# Mutating a minibinder against a DUF488 protein

The target is a DUF488 domain-containing protein from Bacillales.

Target sequence: MLPSGKLYTSNLNGLKKINFAATKLMITRSEINIEGVAMYQALAPSQDLFQFSLDGRKEEADFAWWPKYEERFAAELQFDRKLEALRQVYRMLLEGSHVVLICFCHDHRYCHRRLVGEFFAPYGVKAEELNPVLIEQMKLF

Starting binder: QKKKKKKSSKEEEMEIEEQDSNIFELFEEIQERQARRRRNGGGKDLLLTEAQMREIRSMFVSVFTGKMSLKEKRRFLKLLDDLLDRN

Every structure and binding outcome described here was predicted by computation, and none was measured.

Design 1. The first mutation was Glu25 to Pro, in the binder's first helix, where the glutamate grazed the target's Arg57, Phe104, Cys105 and His106. Modeling suggested looser binding than for the starting design. The variant had no dependable placement on the target, perhaps because proline disrupts a helix's backbone hydrogen bonding.

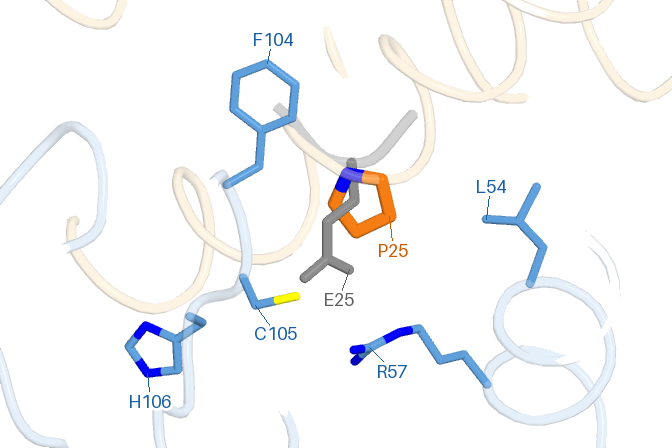
Glu25 to Pro, overlaid on the earlier pose near the target's Arg57 and Phe104, with the old side chain gray, the new one orange and target residues blue. Only one of the repeated predictions is pictured each time, with dashes for its possible hydrogen bonds; the discussion ignores those that don't recur across predictions.

Design 2. Binder Glu28 to Leu replaced a side chain that hydrogen-bonded to the backbone of the target's Arg29 and lay against its Phe50 and Phe104. Predicted affinity went down, and the binding mode became uncertain. Leucine can cover aromatic rings, but it probably could not make up for the missing hydrogen bond.

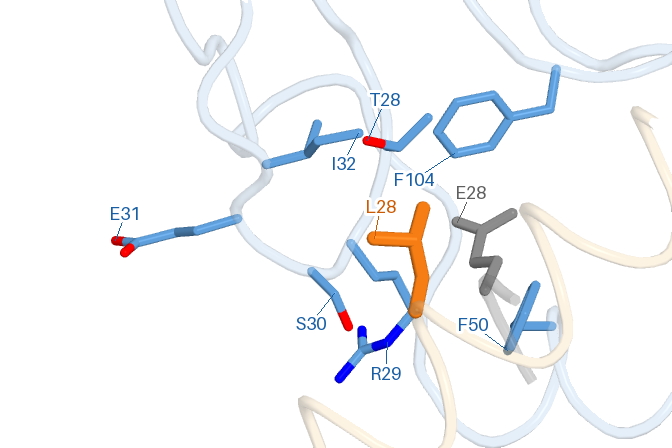
Glu28 to Leu, with the target's Arg29, Ser30, Phe50 and Phe104.

Design 3. Binder Glu25 to Met returned to the glutamate that skimmed the target's Arg57 and Phe104 to His106. The mutation was predicted to boost affinity, and this design became the current lead. Methionine settled against the target's Arg57 and Cys105, suggesting that a flexible, nonpolar chain filled the space better than a charged one.

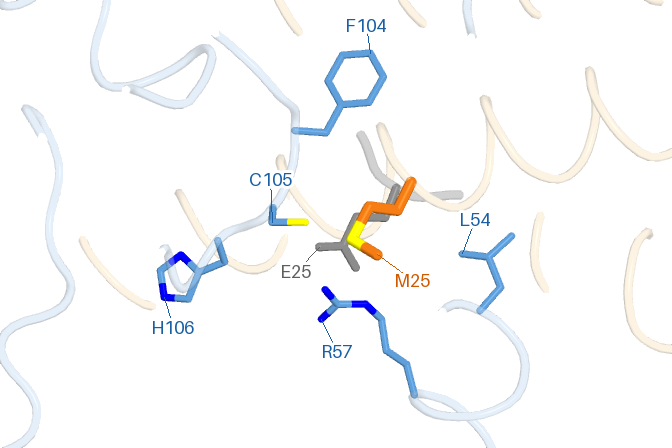
Glu25 to Met, with the target's Leu54, Arg57 and Cys105.

Design 4. Binder Ser21 to Asn changed a small residue that hydrogen-bonded to the backbone of the target's Phe104 and touched its His106. Computed affinity moved sharply downward, and no reliable complex emerged. Asparagine is polar too, but may be too large to make the same close approach.

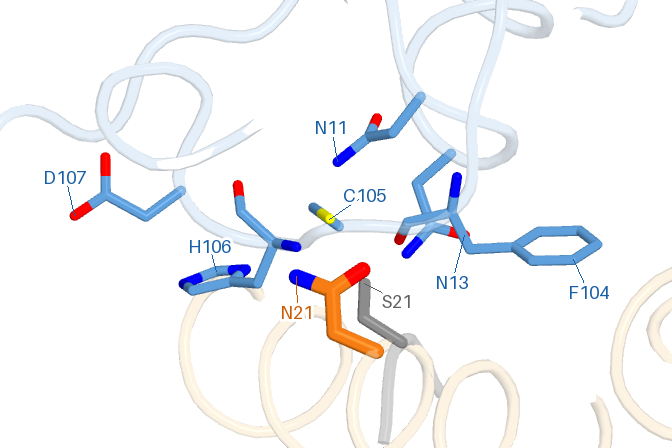
Ser21 to Asn, overlaid on the earlier pose beside the target's Phe104 and His106.

Design 5. Binder Arg57 to Gln altered a second-helix residue with no consistent target contact. The variant was predicted to bind worse than the current lead, and its position on the target was uncertain. The contacts at this stage did not explain the loss.

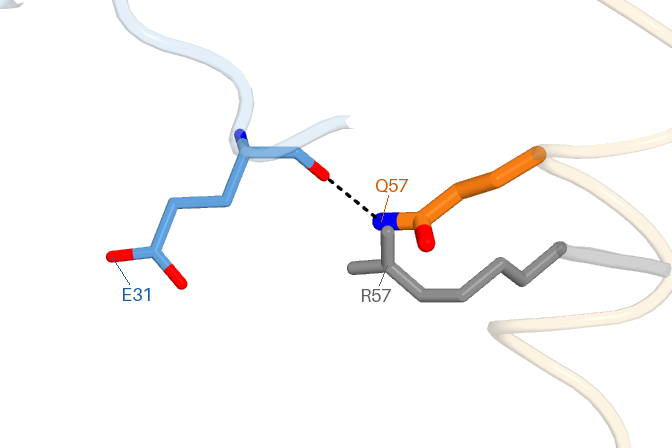
Binder Arg57 to Gln, with the target's Glu31.

Design 6. Binder Glu28 to Trp removed a glutamate that, in the current lead, hydrogen-bonded to the target's Ser30 side chain and the backbone of Arg29 and Ser30, while touching Phe50 and Phe104. The target was expected to associate far less readily with this variant, which found no convincing pose. Like leucine, tryptophan presumably could not reproduce those hydrogen bonds, and it added considerable bulk.

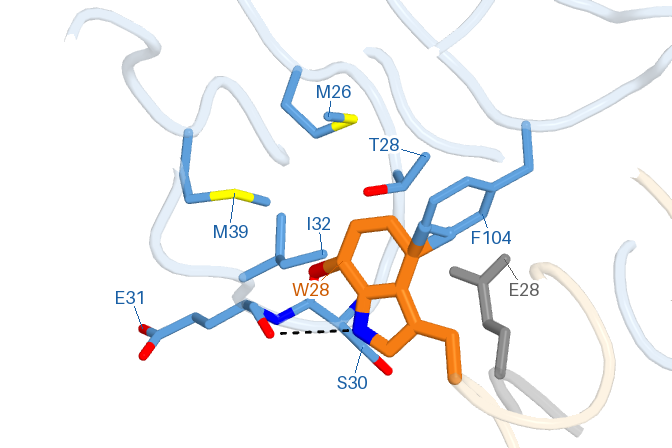
Glu28 to Trp, with the target's Thr28, Ser30, Ile32 and Phe104.

Design 7. Binder Met25 to Arg swapped out the methionine resting against the target's Arg57 and Cys105. The models pointed to much looser binding, with no settled arrangement of the two proteins. A positive charge beside the target's own arginine was a likely cause.

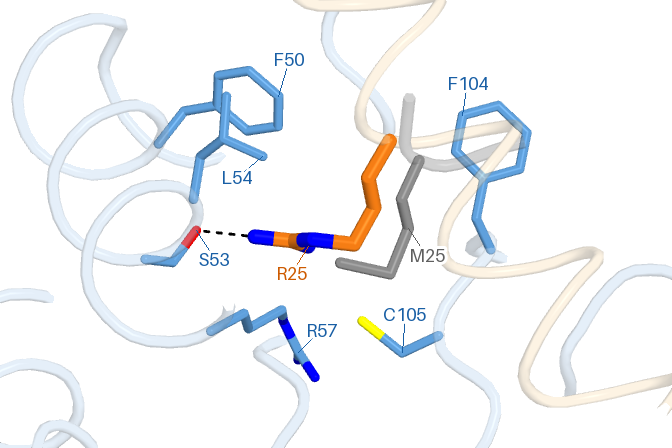
Met25 to Arg, with the target's Leu54, Arg57 and Cys105.

Design 8. Binder Glu18 to Ile changed a first-helix residue that leaned on the target's His106. Predicted affinity fell steeply, and the variant could not be placed with confidence. A branched, nonpolar side chain may be a poor substitute for an acid beside this histidine.

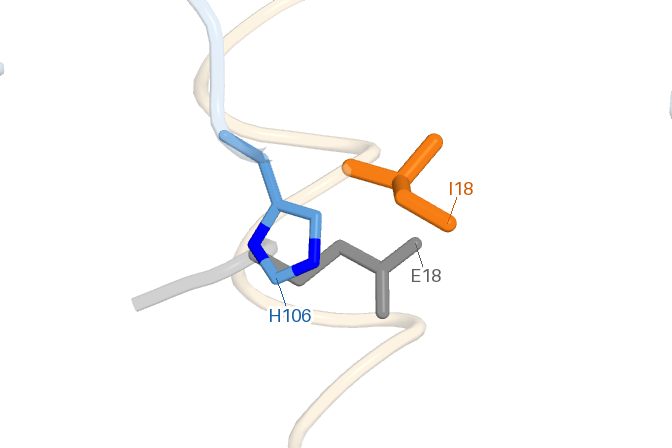
Glu18 to Ile, with the target's His106.

Design 9. Binder Met25 to Trp again replaced the side chain lying against the target's Arg57 and Cys105. This was predicted to reduce affinity greatly, and the pose was unreliable. Being nonpolar was apparently not enough, as the rigid rings may not fit where a slender methionine did.

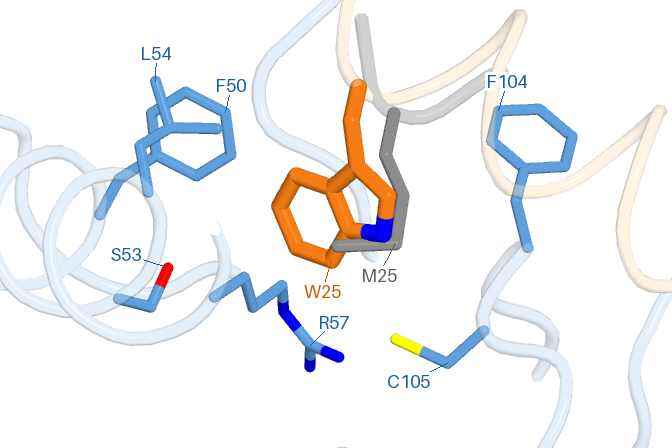
Met25 to Trp, with the target's Phe50, Leu54, Arg57 and Phe104.

Design 10. Binder Glu18 to Lys reversed the charge touching the target's His106. Computed affinity moved far downward, again without a trustworthy pose. Together with the isoleucine result, this hinted that the acidic group mattered, although no salt bridge had been seen there.

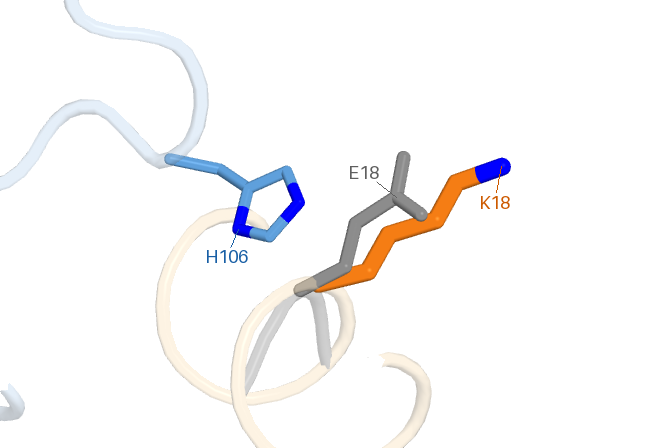
Glu18 to Lys, overlaid on the earlier pose next to the target's His106.

Design 11. Binder Met14 to Asp changed a first-helix residue that only brushed the target's His106 and Val133. The variant was predicted to bind better and became the current lead. Aspartate made only slight contact, with the target's His106 and Leu134. Elsewhere, binder Asp85 gained a salt bridge to target Lys58 and binder Gln31 met target Ser30, while binder Glu32 and Phe60 lost touch with target Phe50 and Phe104, respectively. A short polar residue may suit this edge, but the local contacts did not account for the gain.

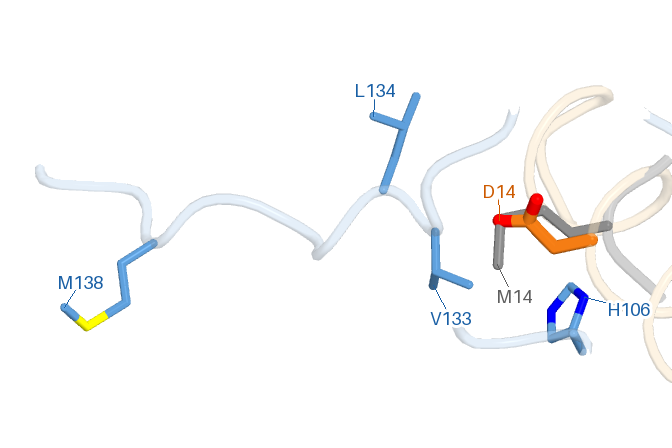
Met14 to Asp, with the target's His106, Val133 and Leu134.

Design 12. Binder Glu32 to Pro replaced a first-helix residue that lay against the target's Arg29 and formed a salt bridge with it. Association was predicted to be much less favorable than for the current lead. Proline merely grazed target Gln47, though binder Phe60 regained target Phe104. Losing the salt bridge and straining the helix probably both contributed.

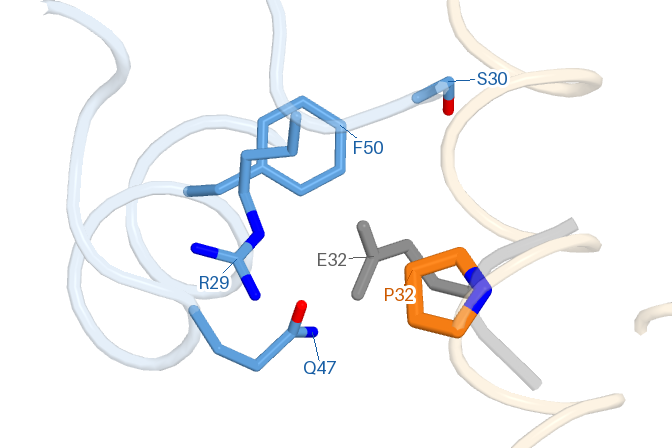
Glu32 to Pro, with the target's Arg29, Gln47 and Phe50.

Design 13. Binder Gln31 to Ala shortened a side chain resting against the target's Ser30. The modeled complex suggested looser binding. Alanine hardly reached that serine, and new contacts from binder Ser21 to target Cys105 and binder Phe60 to target Phe104 apparently did not compensate.

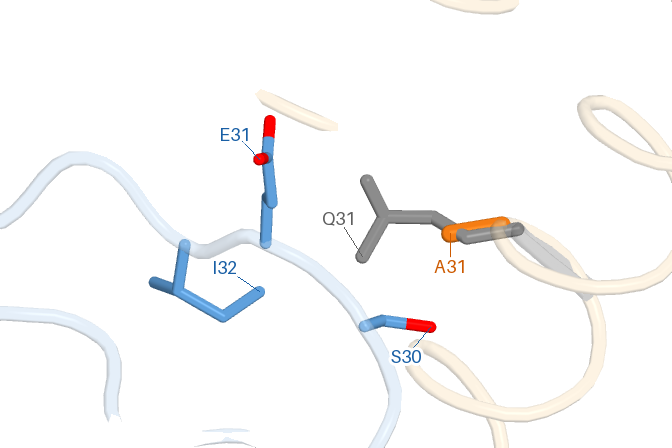
Gln31 to Ala, with the target's Ser30, Glu31 and Ile32.

Design 14. Binder Phe60 to Val shrank a second-helix residue that touched the target's Ile32. Predicted affinity rose substantially, making this the current lead. Valine kept the Ile32 contact, while binder Phe24 gained the target's Met26, Thr28 and Ser30. Binder Phe27 lost target Ile32, and binder Glu28 lost target Phe104 and a hydrogen bond to the Ser30 backbone. Removing the large ring may have let Phe24 settle more fully into the target's surface.

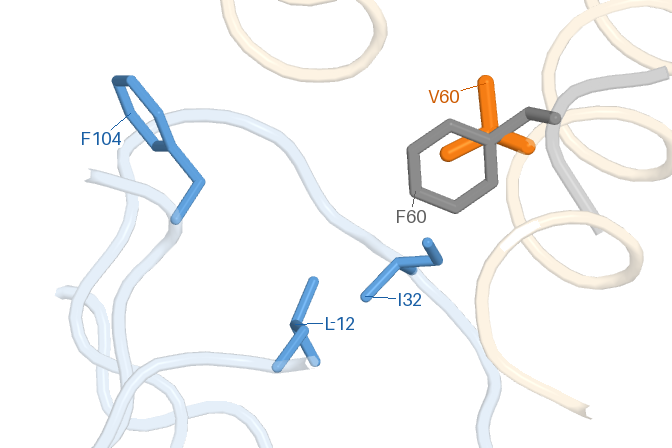
Phe60 to Val, with the target's Leu12, Ile32 and Phe104.

Design 15. Binder Asp14 to Asn removed the charge from a residue that by now hydrogen-bonded to the target's His106. The mutation was predicted to leave affinity about the same, and the current lead was kept. Asparagine preserved the hydrogen bond, although binder Lys10 lost target Leu134 and binder Glu32 lost its hydrogen bond to target Gln47. A short polar group seemed to matter more here than charge.

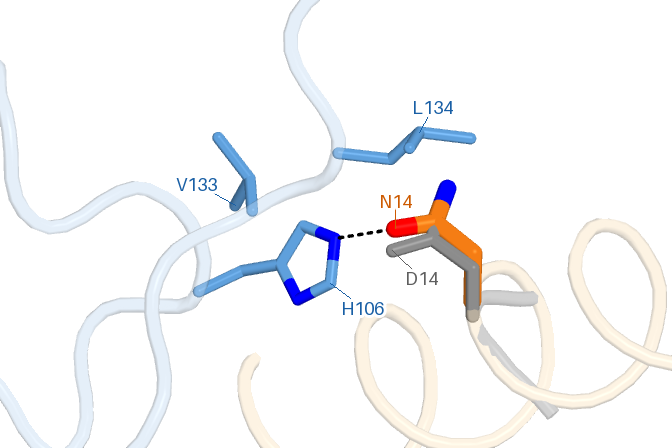
Asp14 to Asn, with the target's His106, Val133 and Leu134.

Design 16. Binder Gln31 to Val replaced a glutamine that now only skimmed the target's Ser30 and Glu31. Computed affinity moved downward. Valine sat against target Ser30 and binder Glu28 regained target Phe104, but binder Phe24 and Phe27 lost that serine and Glu28 lost its close fit against target Arg29. Since alanine also fared worse, a longer polar side chain may suit this loop best.

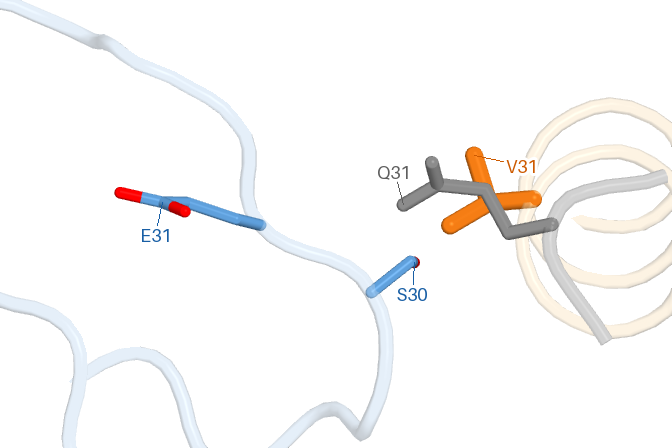
Gln31 to Val, with the target's Ser30 and Glu31.

Design 17. Binder Glu32 to Asp shortened a residue that formed a salt bridge with the target's Arg29, hydrogen-bonded to its Gln47 and touched its Phe50. The variant was predicted to bind worse. Aspartate kept the salt bridge, but only rested against Gln47 and no longer reached Phe50. Binder Asp14's hydrogen bond to target His106 and binder Glu29's salt bridge to target Lys58 also disappeared. Glutamate's length seemed to count alongside its charge.

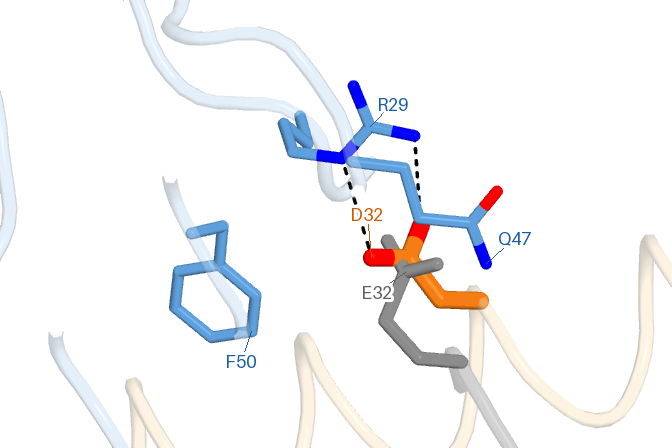
Glu32 to Asp, with the target's Arg29, Gln47 and Phe50.

The best overall was design 14, which carried Glu25 to Met, Met14 to Asp and Phe60 to Val. It had a confidently modeled interface and was predicted to bind far better than the starting design.

Final binder: QKKKKKKSSKEEEDEIEEQDSNIFMLFEEIQERQARRRRNGGGKDLLLTEAQMREIRSMVVSVFTGKMSLKEKRRFLKLLDDLLDRN

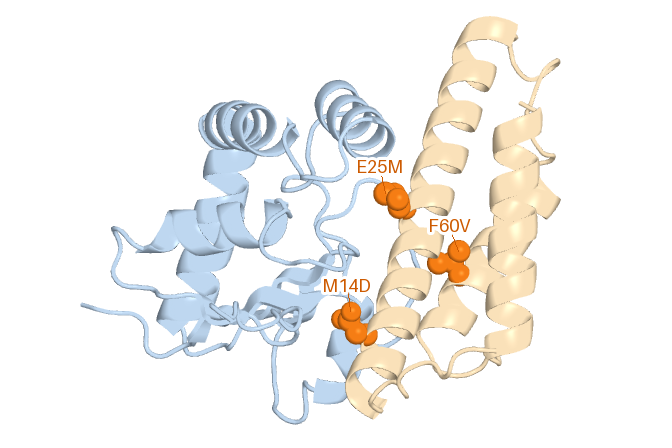
The whole final complex, with the target pale blue, the binder pale orange and the mutated side chains as orange spheres.

For this target, the predictions favor a nonpolar center with well-fitted polar residues around it. Binder Phe24 sits in that center, against the target's Leu12, Met26, Ile32 and Phe104, though it was never mutated itself. Nearby, the models prefer valine to phenylalanine at binder position 60, and a flexible methionine at 25, against the target's Leu54, Arg57 and Phe104.

Around the target's His106, they favor binder Asp or Asn at 14, Glu at 18 and a small Ser at 21 that can bond to the target's Phe104 backbone. Along the target's loop from Arg29 to Glu31, they favor binder Glu28 for hydrogen bonds, Gln31 alongside it and a full-length Glu32 for the salt bridge. Binder Arg57, which bonded to the target's Glu31 backbone in the final model, also appears worth keeping.

The predictions argue against proline in the contacting stretch of the first helix, extra bulk at binder position 21, tryptophan at 25 or 28, positive charge at 18 or 25, and nonpolar replacements at 18, 28 or 31.